Mutating a minibinder against a BlaI/MecI/CopY family regulator

The target is a bacterial transcriptional regulator of the BlaI/MecI/CopY family.

Target sequence: MARPEIRLHEGELNVMELLWANKVLAARDISKIIKEYIGWEKNTTYTVIKRLIDKGAIKREDPGFLCRAAISKRTVQNIETKALLDKLYNGSLSTFLADYLKNQDLNRAEILELERILSEQRF

Starting minibinder sequence: SSEEVEEIERYIEEALRDGRSVEDLIRDLRELSEMFFEDFRETGDPKSYRFGAVLEYKAVKLARR

Predicted structure:
Amino acid sequence: MARPEIRLHEGELNVMELLWANKVLAARDISKIIKEYIGWEKNTTYTVIKRLIDKGAIKREDPGFLCRAAISKRTVQNIETKALLDKLYNGSLSTFLADYLKNQDLNRAEILELERILSEQRF
Amino acid sequence: SSEEVEEIERYIEEALRDGRSVEDLIRDLRELSEMFFEDFRETGDPKSYRFGAVLEYKAVKLARR
Repeated sequence: MARPEIRLHEGELNVMELLWANKVLAARDISKIIKEYIGWEKNTTYTVIKRLIDKGAIKREDPGFLCRAAISKRTVQNIETKALLDKLYNGSLSTFLADYLKNQDLNRAEILELERILSEQRF
Repeated sequence: SSEEVEEIERYIEEALRDGRSVEDLIRDLRELSEMFFEDFRETGDPKSYRFGAVLEYKAVKLARR
């Protein structure tokens, strides 16, 4: 059974970042942390957790309503990057880089680091 | 609080306006209600019990149509 690509909104990412940093958290602990750093009330946080469970991004474990990330940070990064490239750059990484880098004030050290990264890639 | 109840009612109204199936909405409301009841069982927070009860009531009301 194929699962569609999981797309996450900014609010959903706030919750996922906690789970990627902390192997497992109870929903009530997620809510406490989110309230302190983001300011969401419990009802908002629990609604977001439910949506993430429905999307397959969180696995619920009972008893205790424990939440564990079911999708890795790397996977989400790849999905969102591909979606950005498809939406705005016709799926072309080279078009994105050419356009984006034209508008950046990259210093020499940053340019050399990019060259190093590219030279290390297996093509 | 009445603000929380109004938030649930707005959520339901928007979902129905957007054409979500009533069956999917009922399932969502019951699942959210259980999340709040579980929170109440773990923390004793009466706000969570009240919110869960409103969600369950709305799900039952929709199911009877």

All structures and binding effects described here are computed predictions, and none has been measured.

The first mutant, Y11F, ranks about level with the starting design in predicted binding. The tyrosine, in the binder's first helix, only grazes target R51, whereas phenylalanine rests against target T47. Binder R20 also comes near the like charge of target K50, which may offset the new packing. The parent sequence, meaning the best design so far and the basis of the next mutant, stays the same.

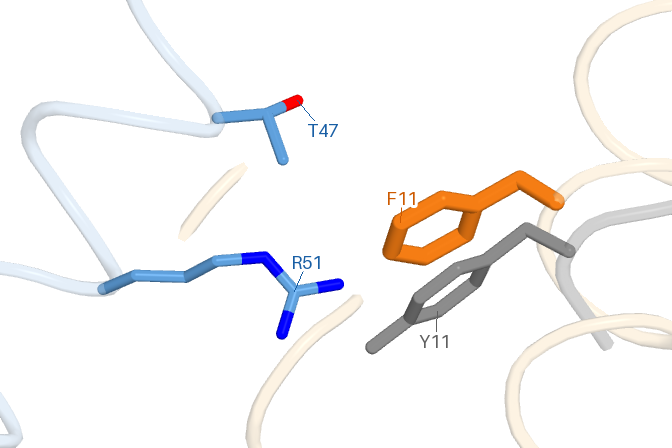
Y11F near target T47 and R51, with the old side chain in gray, the new one in orange and target residues in blue. Each close-up shows one of several predicted models, with close polar atoms joined by dashes; the text goes by what most predictions agree on, which may be fewer bonds.

D45P is a poorer predicted binder than the parent sequence. The aspartate lies in a binder loop and forms a salt bridge with target K42. The mutant cannot be placed reliably on the target, so the cause is uncertain: proline removes the charge, but may also distort the loop.

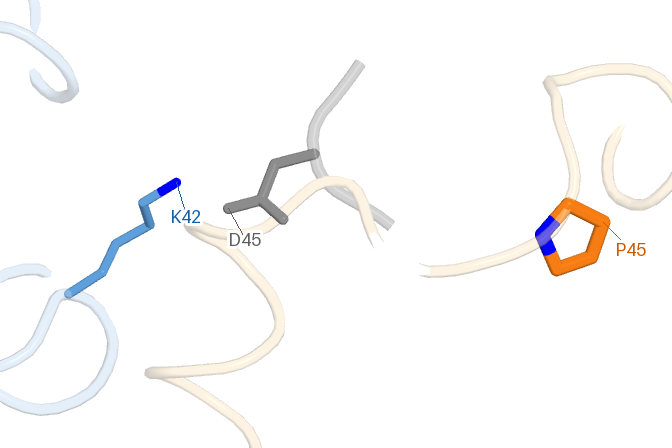
D45P laid onto the parent's pose, beside target K42.

With D39S, in the second helix, the binder comes out behind in the prediction. The aspartate lies against target K42 and Y46, making a salt bridge to the first and a hydrogen bond to the second. No dependable complex emerges for serine, which is shorter, uncharged and probably unable to serve both partners.

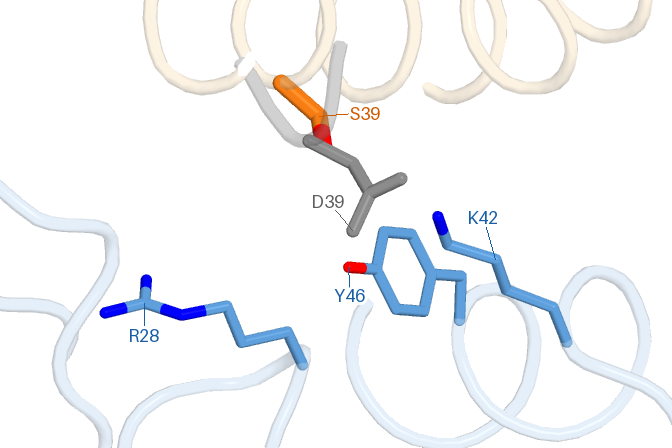
D39S with target R28, K42 and Y46.

E42S makes little difference to predicted binding. The glutamate, late in the second helix, packs and pairs with target R28, which serine scarcely reaches. This salt bridge appears dispensable, but the mutation is not kept.

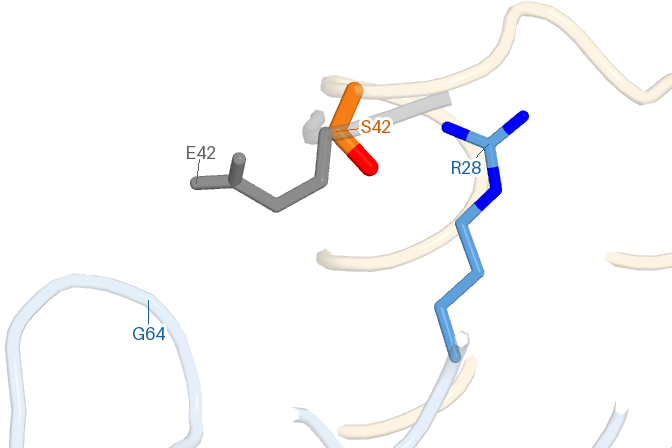
E42S with target R28 and G64.

The F36Y mutant is predicted to bind about as well as the parent sequence. Phenylalanine, in the second helix, sits against target N43 and Y46; tyrosine sits against target K42 and Y46 and hydrogen-bonds to the N43 backbone. Among other shifts, binder E31 gains a salt bridge to target R60 while binder D45 loses its bridge to target K42, so gains and losses may cancel.

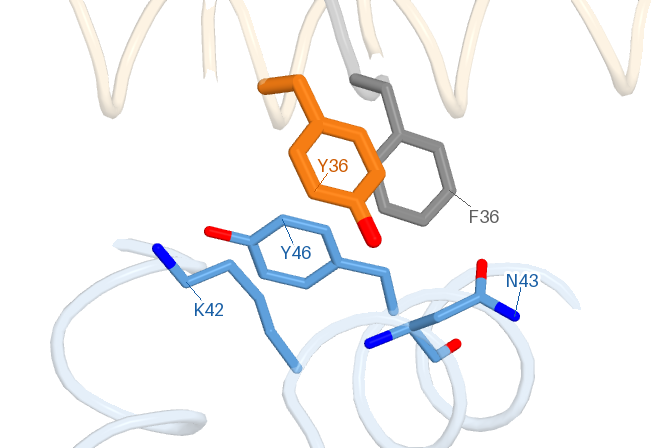
F36Y with target K42, N43 and Y46.

E7D, in the first helix, leaves the ranking essentially unchanged. Both acids hydrogen-bond to target N43, so shortening the side chain by one carbon seems to preserve its role.

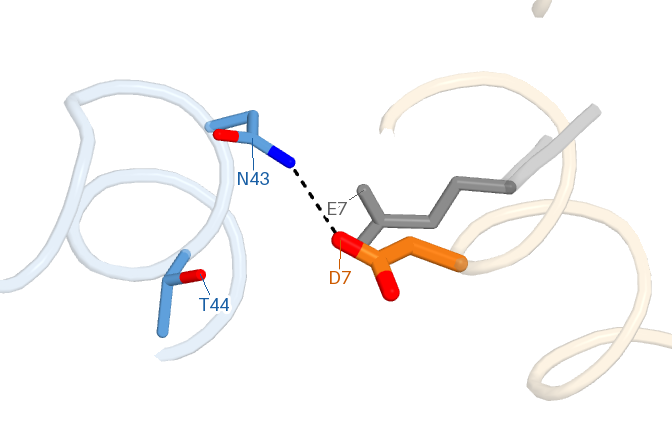
E7D with target N43 and T44.

F36M is predicted to stabilize the complex. Methionine keeps the contact with target Y46 and trades target N43 for K42, while binder L32 also comes to touch Y46. Tyrosine makes similar contacts without benefit, so the advantage may lie in a flexible side chain that fits without disrupting its neighbors' interactions. F36M enters the parent sequence.

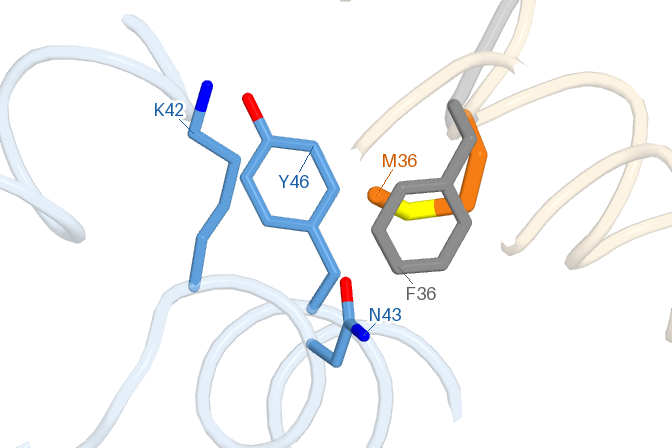
F36M with target K42, N43 and Y46.

R20Q ranks alongside the new parent sequence. Neither arginine nor glutamine makes a lasting target contact from this binder loop, which is consistent with the lack of effect.

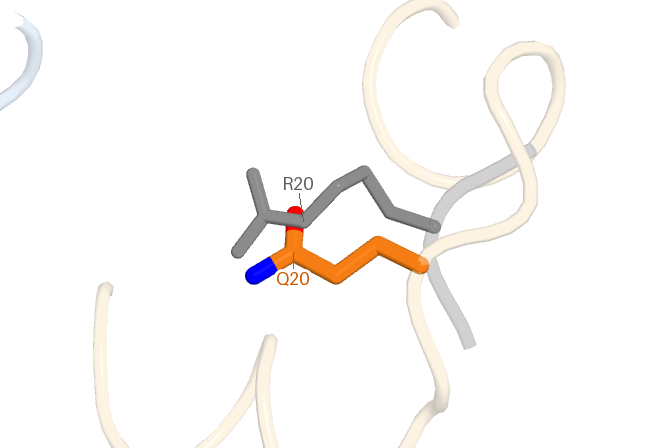
R20Q, with no target residue close enough to be drawn.

D39M is a far poorer predicted binder. Methionine cannot reproduce the aspartate's salt bridge to target K42 and is ill suited to hydrogen-bonding with target Y46. The mutant has no well-defined binding arrangement, but the result suggests that nonpolar packing cannot replace these polar bonds.

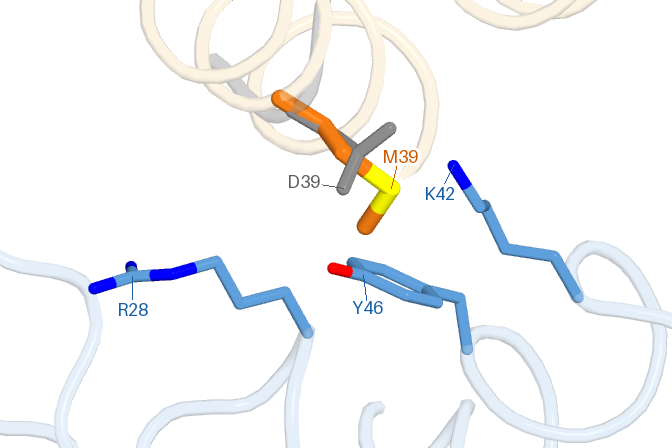
D39M laid onto the parent's pose, with target R28, K42 and Y46.

The D39F mutant ranks much lower than the parent sequence. An aromatic ring could in principle stack on target Y46, yet the prediction settles on no clear complex. The ring probably crowds the site as well as depriving target K42 of a countercharge.

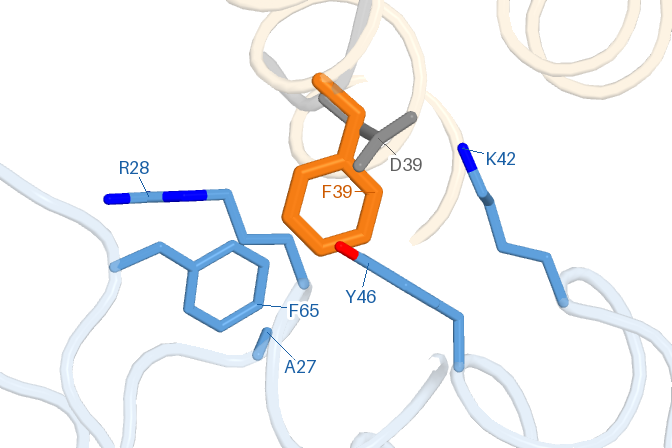
D39F laid onto the parent's pose, with target A27, R28, K42, Y46 and F65.

E31V is predicted to destabilize the complex. This second-helix glutamate lies along target K50 and forms a salt bridge with it, although it is also near the acidic target D54. The mutant's placement is uncertain. Losing the bridge may outweigh any relief from repulsion, and branched valine is also less suited to a helix.

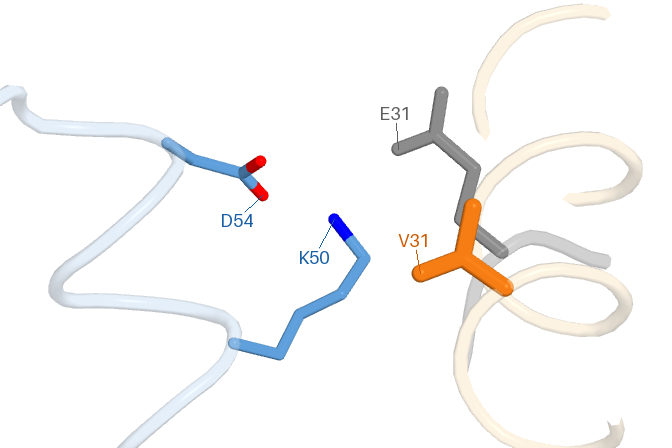
E31V with target K50 and D54.

D39Y comes out far behind in the prediction. Tyrosine offers a hydroxyl for hydrogen bonding but no charge for target K42, and its contacts cannot be assigned with confidence. Since small polar, flexible and aromatic replacements all lose ground, the position seems to need a compact acid.

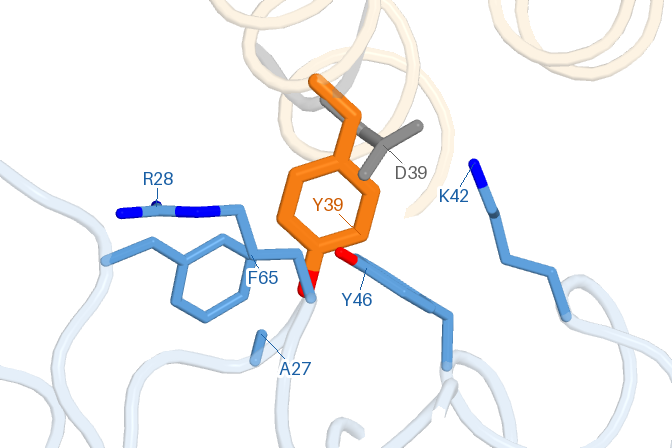
D39Y laid onto the parent's pose, with target A27, R28, K42, Y46 and F65.

E7L is a far better predicted binder. In the current parent the glutamate merely brushes target T44, whereas leucine packs against both N43 and T44. Salt bridges also appear from binder E14 and D18 to target R51 and from binder E38 to target R60, though binder M36 loses touch with target K42. Leucine is easier to bury than either acid and plausibly seats the first helix more snugly. The mutation is carried forward with F36M.

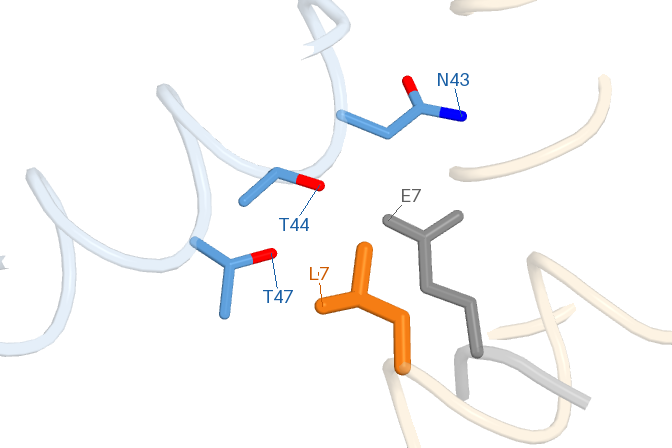
E7L with target N43, T44 and T47.

S48E, in the third helix, is predicted to destabilize the complex greatly. The serine hydrogen-bonds to target K42. Glutamate might seem a natural partner for that lysine, but it yields no trustworthy model. It may be too large for the space, or repelled by binder D39 and D45, which already engage the same lysine.

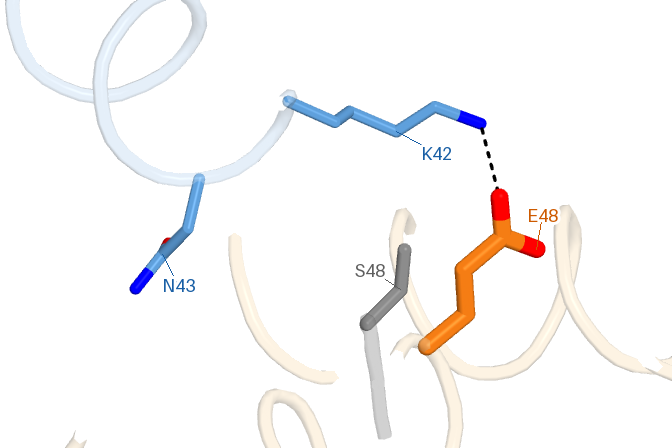
S48E with target K42 and N43.

Y11F, now made on the E7L+F36M parent, comes out ahead in the prediction. Here the tyrosine already lies against target T47 and R51, and phenylalanine extends this packing to target K50. The gain comes even though binder S48 loses its hydrogen bond to target K42 and binder E14 approaches the like charge of target E12. The same mutation is neutral in the starting design, so the intervening changes probably put the ring where a wholly nonpolar side chain is useful. Y11F joins the parent sequence.

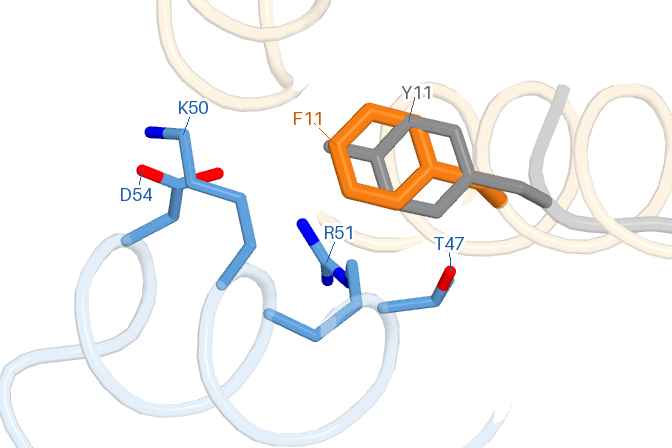
Y11F with target T47, K50, R51 and D54.

D28S has no clear effect on predicted binding. The aspartate, in the second helix, pairs with target K50 but presses against the similarly charged target D54. Serine gives up the salt bridge and hydrogen-bonds to D54, which also gains a salt bridge from binder R20. The exchange appears even, and the aspartate stays.

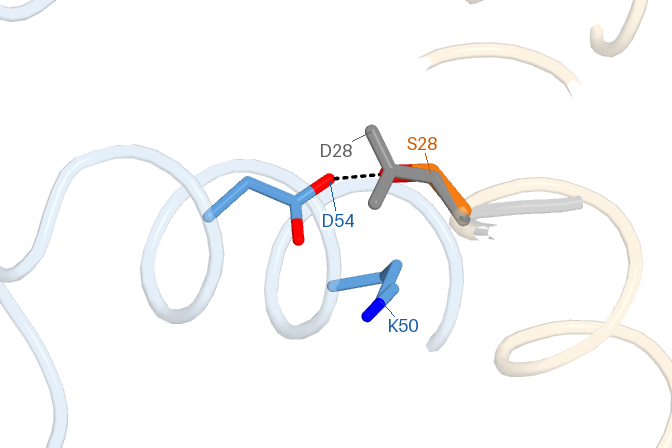
D28S with target K50 and D54.

The I26V mutant ranks about the same as the parent sequence. Neither side chain engages the target steadily from this second-helix position, and the binder seems to tolerate the smaller one.

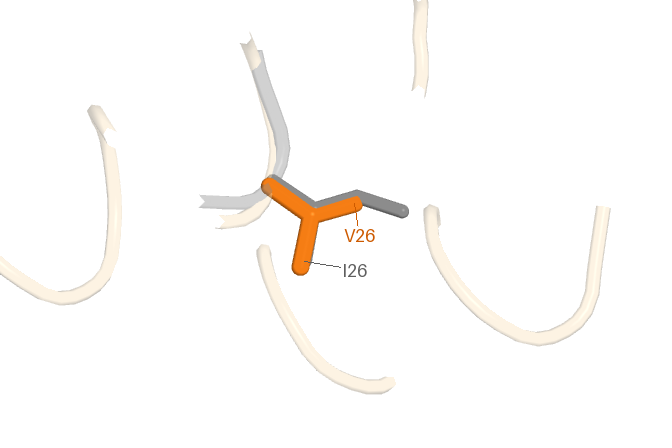
I26V, with no target residue near enough to be drawn.

With L32G, the binder ranks far lower. The leucine, in the middle of the second helix, nestles against target Y46, T47 and K50. The mutant finds no convincing position on the target, probably because glycine both empties this patch and weakens the helix.

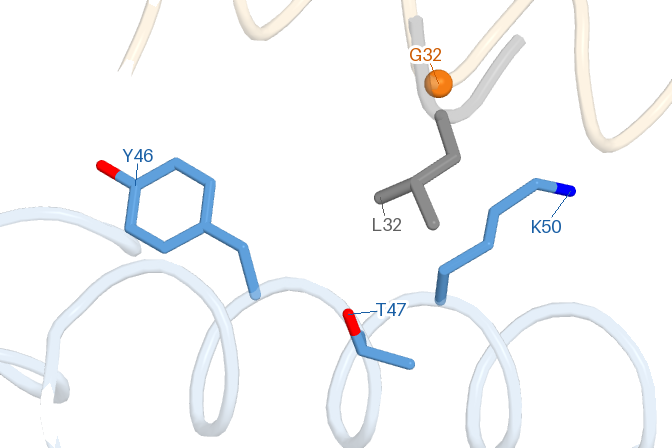
L32G laid onto the parent's pose, with target Y46, T47 and K50.

The best design overall is E7L+Y11F+F36M, a far better predicted binder than the starting design, with a confidently modelled interface.

Final sequence: SSEEVELIERFIEEALRDGRSVEDLIRDLRELSEMMFEDFRETGDPKSYRFGAVLEYKAVKLARR

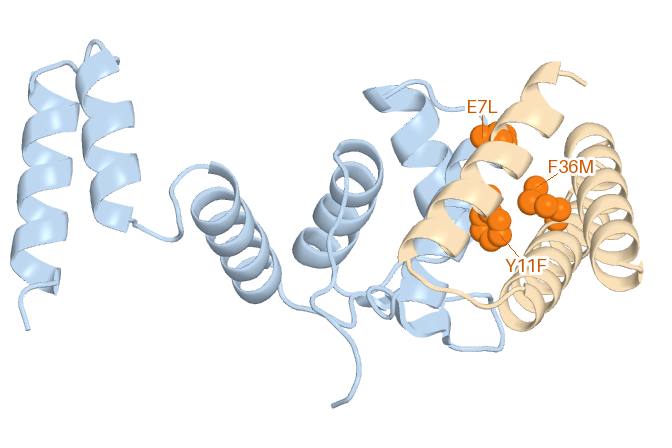
The final complex, with the target in pale blue, the binder in pale orange and side chains that differ from the start as orange spheres.

Against this target, the predictions favor nonpolar packing along the target helix that carries N43 through R51. On the binder, this means leucine at position 7 for target N43 and T44, phenylalanine at 11 for target T47, K50 and R51 once the other two mutations are present, leucine at 32 for target Y46, T47 and K50, and methionine at 36 for target Y46.

They also favor acids facing the target's lysines: above all binder D39, which links target K42 and Y46, along with binder D45 for K42 and binder E31 for K50. Binder D28 and E42 can each give up a salt bridge at little predicted cost. The changes to avoid are uncharged replacements at binder position 39, especially bulky ones, along with glycine at 32, glutamate at 48, valine at 31 and proline at 45.